# A nanobody against Q54MT0, mutant by mutant

Our target is the protein with UniProt accession Q54MT0: MRPISLRLHERPITQVLFNREGDLLFVAAKDKLVSLWYTTNGERIGSYQCGGVVYSIDVSQDSKYLITASADAKARVWDVSSGRQLDSTDFEVSARSIEFSQGDKQILVVTDQVMGCQAKIHVFDFDKDEVRKLNKSYTLPSPQCKITQATWGPLNKTIFASCEDGAVRIYCTEKRELIKTILDHNKLVTRIEWTKHRIMFMTCSKDGTAKLYDTKTLKLLRTFDTGRPINAAGISPLKPHVILGGGQSAESVTTTKVDASQFKVRFFHIVYGEELGGLIGHIGPVHSICFTPDGKTFATGGEEGLVQVNHLDESYFEFDDDLVYNPPVQH

Our starting nanobody is: QVQLVESGGGLVQPGGSLRLSCAASGFTFSKYAMTWVRQAPGKGPEWIAIIFSGGSTMYDDSTKGRFTISRDNAKNTLYLQMTSLKPEDTALYYCAKESWIYDSSGQYEFDYRGPGTQVTVSS

The site on the target centres on a strand running from Ile45 to Gln49, flanked by loop residues Glu43, Arg44, Cys50 and Gly51. Nearby lie strand residues Leu33, Tyr38 and Trp78, and a loop from Val80 to Gln85. Numbering is sequential along each chain, with no antibody scheme.

Every structure and binding outcome here comes from computation, and none from measurement. All mutations are in the binder, and we compare each mutant with the reference, the best design up to that point.

## The CDR3 loop

We begin with Asp103→Asn and Ser104→Pro, which remove a charge and stiffen CDR3. The starting design has no reliable pose, so we cannot say what the old residues touch. Here's the deal with this mutant: it is predicted to bind just as poorly. It has no dependable contacts either, and we keep the start.

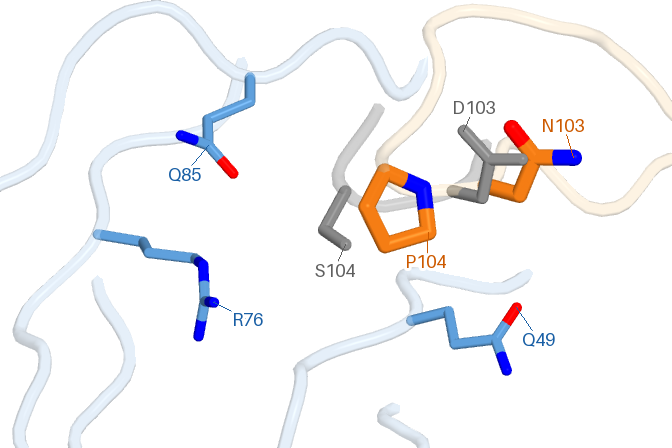
Asp103→Asn and Ser104→Pro, with old side chains in gray, new ones in orange, and target Gln49, Arg76 and Gln85 in blue. These views use one predicted model apiece and draw its polar contacts as dashes; the text counts only contacts that most of the models share.

Next come Ser104→Glu, Tyr108→Phe and Glu109→Thr, again at positions with no known partners. The predicted verdict: no gain, no loss. Moving a negative charge along the loop and removing an aromatic hydroxyl leaves the pose unresolved.

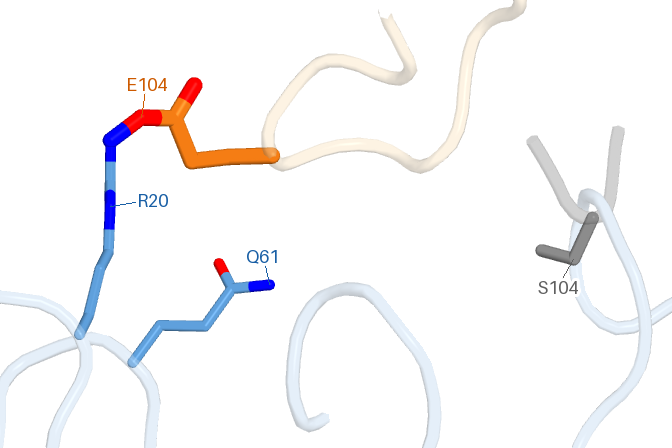
Ser104→Glu with target Arg20 and Gln61, the old binder overlaid on the new pose.

Now take Ile101→Thr, Ser104→Glu and Glu109→Tyr in the same unplaced loop. Together they likely make the binder neither tighter nor looser. There is still no trustworthy interface to interpret.

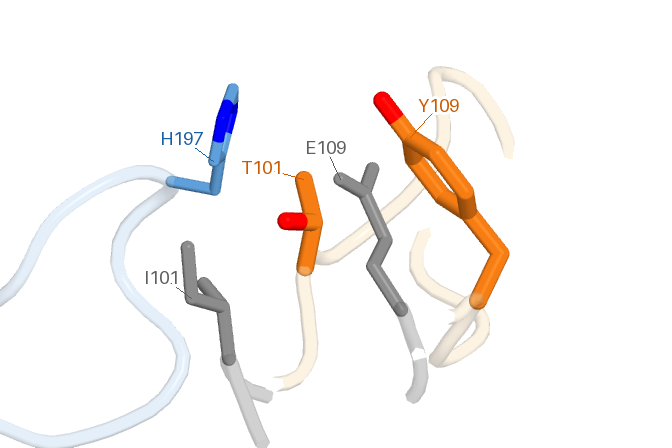
Ile101→Thr and Glu109→Tyr with target His197, the old binder overlaid on the new pose.

Tyr112→Trp enlarges an aromatic residue at the end of CDR3 that has no assignable contacts. Predicted association is on par with the reference, and the placement remains uncertain.

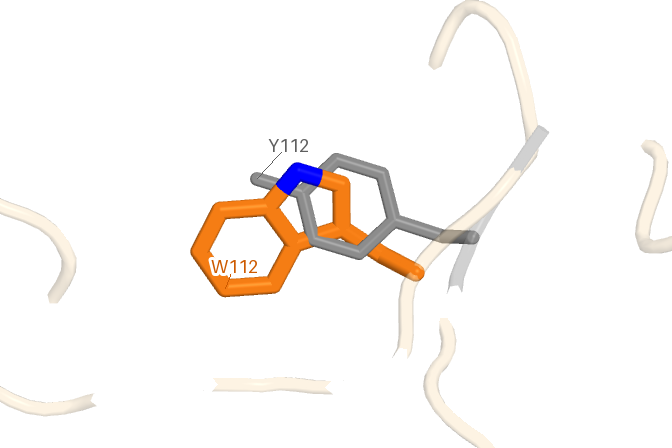
Tyr112→Trp, with no target residue near enough to draw.

We now combine Ser99→Thr with Asp103→Asn and Ser104→Pro, still on the unplaced starting design. This sequence is predicted to bind far more tightly, and it becomes the reference.

Binder Thr99 rests against target Ile45 and hydrogen-bonds to its backbone. Binder Pro104 lies against target Gln49, which Asn103 only grazes. Our first mutant differs only at position 99, so threonine makes the difference in this background, though it may need the other two mutations. Its branched side chain favors an extended backbone, which plausibly suits lying beside a target strand.

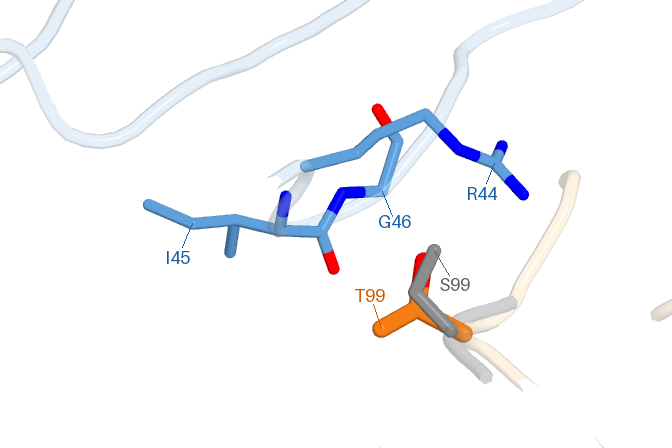
Ser99→Thr with target Arg44, Ile45 and Gly46.

## Along the target strand

The next mutant carries Ile50→Thr in CDR2, Thr63→Val in the framework and Glu109→Thr in CDR3. Ile50 brushes target Ile45, Glu109 brushes target Gln49, and Thr63 has no lasting contact. The predicted effect on binding is about neutral, so the reference stands.

None of the new residues holds on to the target, although binder Pro104 gains contact with target Gly51. The lost contacts are perhaps too faint to matter much.

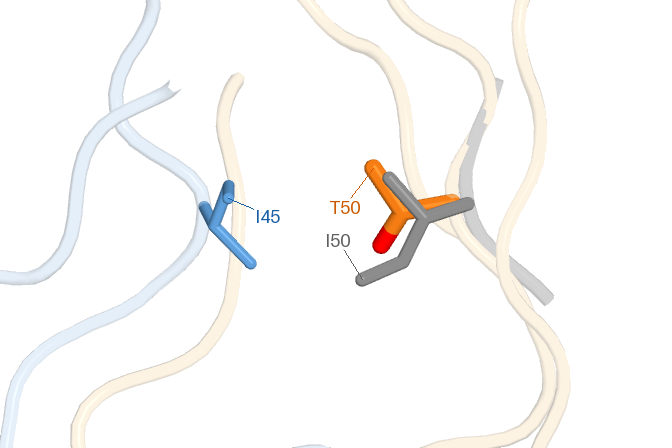
Ile50→Thr with target Ile45.

Now pair Ile101→Thr with Glu109→Thr. In the reference, Ile101 sits against target Ser47, while Glu109 skims target Gln49. Here's the deal with this pair: it is predicted to bind better, and we carry both mutations forward.

Thr101 keeps the Ser47 contact, Thr109 has no steady partner, and binder Trp100 now reaches target Ile45. A small polar side chain may suit the neighbouring serine better than isoleucine does, but this mutant alone cannot divide the credit.

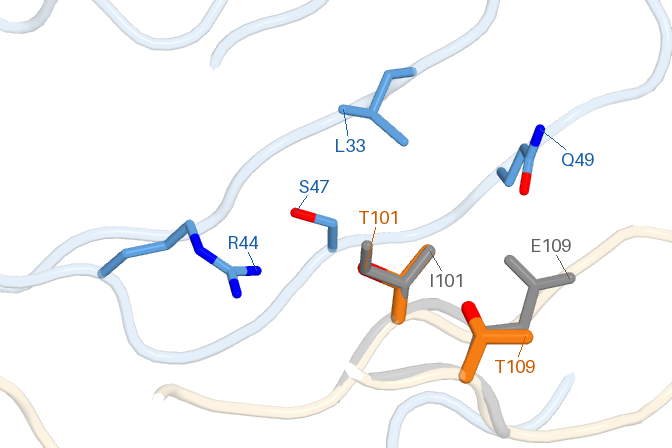
Ile101→Thr and Glu109→Thr with target Leu33, Arg44, Ser47 and Gln49.

We next try Ile50→Thr, the reversal Thr101→Ile, and Asp111→Glu in CDR3. Ile50 grazes target Ile45, Thr101 meets target Ser47, and Asp111 has no stable contact. The modelled verdict: little gained or lost, and the reference stays.

Ile101 still meets Ser47. Elsewhere, binder Asp60 gains a salt bridge to target Arg84, and binder Thr99 trades a hydrogen bond to target Arg44 for packing. Binder Trp47 loses its hydrogen bond to the backbone of target Ser82, and binder Trp100 leaves target Ile45. These gains and losses may roughly cancel.

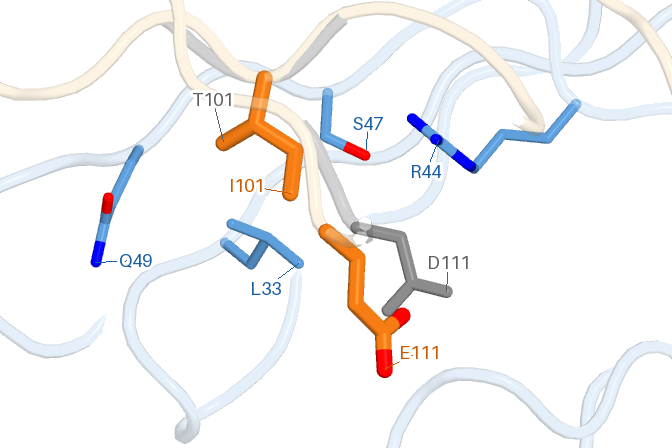
Thr101→Ile and Asp111→Glu with target Leu33, Arg44, Ser47 and Gln49.

Consider Trp100→Ser with Pro104→Asn, both in CDR3. Trp100 lies against target Ile45 through Tyr48, plus Ser82 and Gly83, while its backbone hydrogen-bonds to target Arg44 and Ser47. Pro104 rests on target Gln49 and Cys50. These mutations are predicted to make a far looser binder, and we leave them behind.

No reliable pose remains. Serine probably cannot span strand and loop as the broad indole does, and losing proline may loosen CDR3, but we cannot separate the two effects.

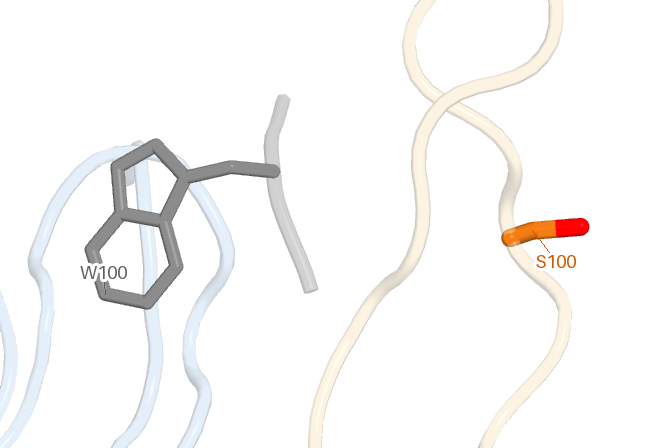
Trp100→Ser, the old binder overlaid on the new pose, with no target residue near enough to draw.

Next, Ile50→Thr accompanies Thr99→Val. Ile50 lightly touches target Ile45, while Thr99 packs there and hydrogen-bonds to target Arg44 and the Ile45 backbone. Predicted association is probably disfavored relative to the reference, which we keep.

Val99 packs along target Arg44, Ile45 and Gly46 without those hydrogen bonds, and Thr50 has no steady contact. The salt bridge from binder Asp60 to target Arg84 appears, but binder Trp47 loses its bond to target Ser82, and binder Trp100 loses its bond to target Arg44 and its contact with Ile45. Valine has threonine's shape without the hydroxyl, so lost polar bonding is a reasonable suspect, though position 50 changes too.

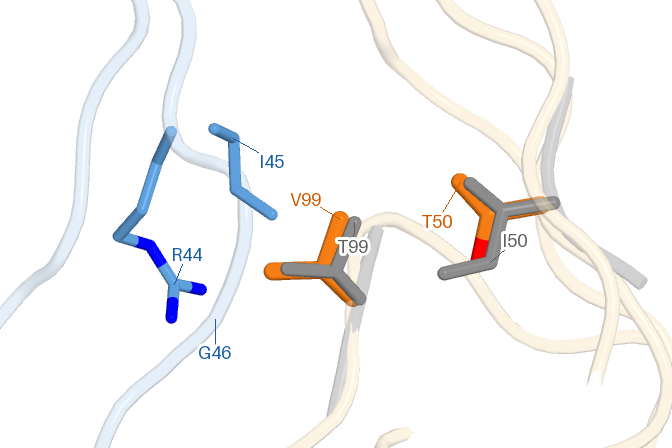
Thr99→Val and Ile50→Thr with target Arg44, Ile45 and Gly46.

## The bases of CDR2 and CDR3

Here we combine Ile50→Thr with Asp111→Tyr. Ile50 just reaches target Ile45, and Asp111 has no regular target partner. This sequence is expected to bind far more loosely, and we set it aside.

The pose becomes uncertain, which the old contacts do not explain. Earlier mutants keep a pose with Thr50, so suspicion falls on Tyr111, whose bulk or missing charge might reshape CDR3.

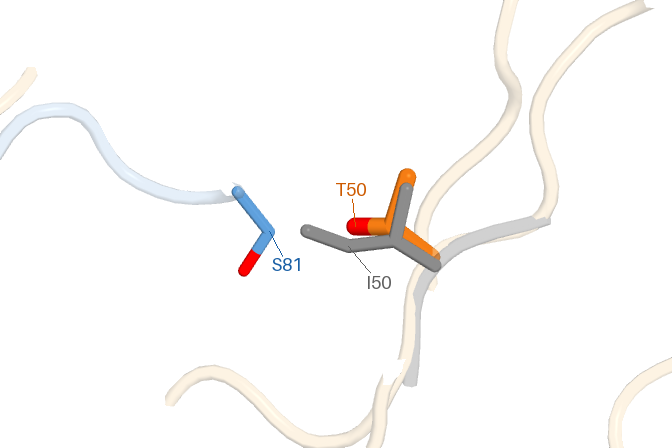
Ile50→Thr with target Ser81, the old binder overlaid on the new pose.

From the same two residues, we now make Ile50→Thr and Asp111→Glu. The computed effect on binding is positive, and this mutant becomes the reference.

Neither new residue steadily touches the target, so the benefit is presumably indirect. Binder Asp60 gains the salt bridge to target Arg84, and binder Thr99 exchanges a hydrogen bond to target Arg44 for packing. Binder Trp47 gives up its bond to target Ser82, and Trp100 its contact with target Ile45.

We saw those same shifts, without a gain, in the mutant that differs from this one only by having Ile101. That comparison favors threonine at 101, although both residues touch target Ser47. Likewise, the preceding mutant shows that the predictions prefer glutamate to tyrosine at 111.

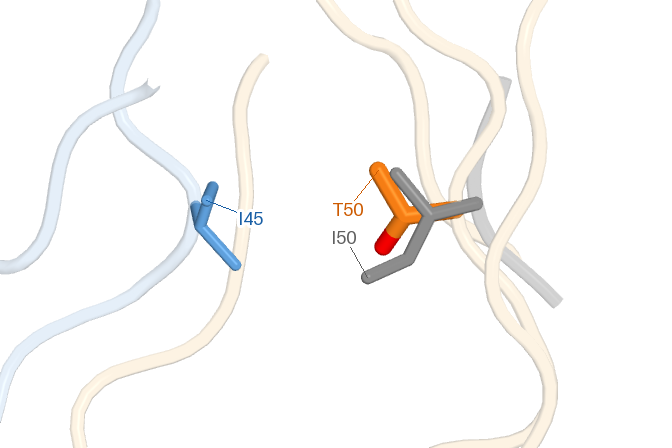
Ile50→Thr with target Ile45.

## CDR2 and CDR3 at the target surface

Take Phe52→Tyr in CDR2 with Thr101→Gln. Phe52 nestles against target Tyr38, Glu43 and Ile45, and Thr101 against target Ser47. Here's the deal this time: predicted binding is far worse, so the reference holds.

There is no dependable pose to inspect. Both side chains grow, so crowding at either position could be responsible.

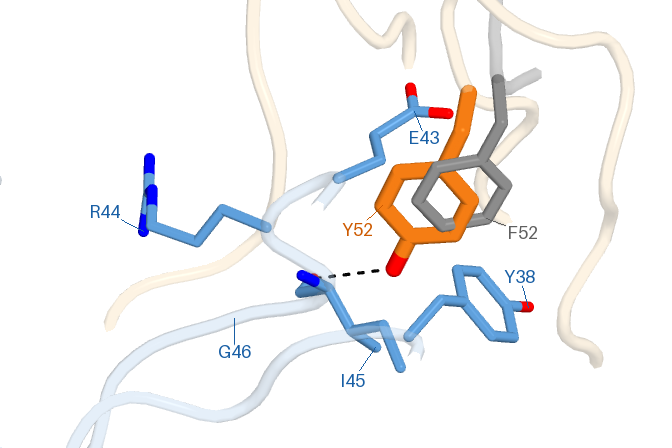
Phe52→Tyr with target Tyr38, Glu43, Arg44, Ile45 and Gly46.

Now consider Phe52→Asn and Ser53→His in CDR2, with Tyr108→Arg in CDR3. Phe52 has the contacts we just saw, Ser53 hydrogen-bonds to target Glu43 through both backbone and side chain, and Tyr108 bonds to the backbone of target Ser82. This one we drop: it is predicted to bind far worse.

The binder can no longer be placed reliably. Lost aromatic packing and disrupted hydrogen bonds are plausible causes, but no mutation can be singled out.

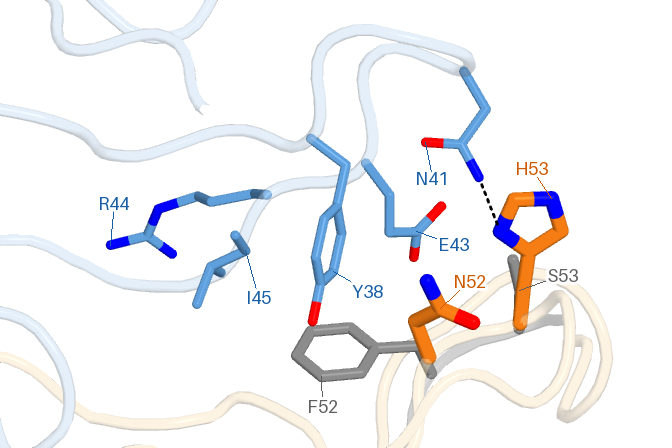
Phe52→Asn and Ser53→His with target Tyr38, Asn41, Glu43, Arg44 and Ile45.

## The interface as a whole

The best design carries Ile50→Thr, Ser99→Thr, Ile101→Thr, Asp103→Asn, Ser104→Pro, Glu109→Thr and Asp111→Glu. It has a confidently modelled interface and is predicted to bind far better than the start.

Its sequence is: QVQLVESGGGLVQPGGSLRLSCAASGFTFSKYAMTWVRQAPGKGPEWIATIFSGGSTMYDDSTKGRFTISRDNAKNTLYLQMTSLKPEDTALYYCAKETWTYNPSGQYTFEYRGPGTQVTVSS

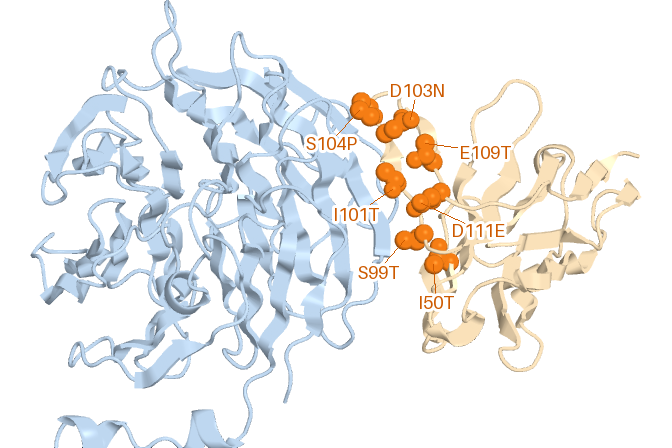
The final complex, with the target in pale blue, the binder in pale orange, and side chains that differ from the start as orange spheres.

So what does this target want? The predictions favor a CDR3 that pairs with its strand, with binder Trp100 and Tyr102 bonding backbone to backbone with target Ser47, and Tyr102 also with target Gln49. In that loop, they favor threonine at 99 for packing and hydrogen bonding, and threonine over isoleucine at 101. A broad aromatic at 100 and proline at 104 are supported as a pair.

Around this core, the favored design sets binder Phe52 against target Tyr38 and Ile45, and the small hydroxyl side chain of binder Ser53 against target Glu43. Binder Trp47, Met58 and Tyr108 meet the target loop at Ser81 and Ser82, while acidic binder Asp60 pairs with target Arg84.

The predictions argue against stripping out binder Trp100 and Pro104 together, enlarging 52 and 101 together, or replacing 52, 53 and 108 at once, and more tentatively against losing the hydroxyl at 99. They also favor an acidic residue over tyrosine at 111, even though that position makes no steady contact with the target.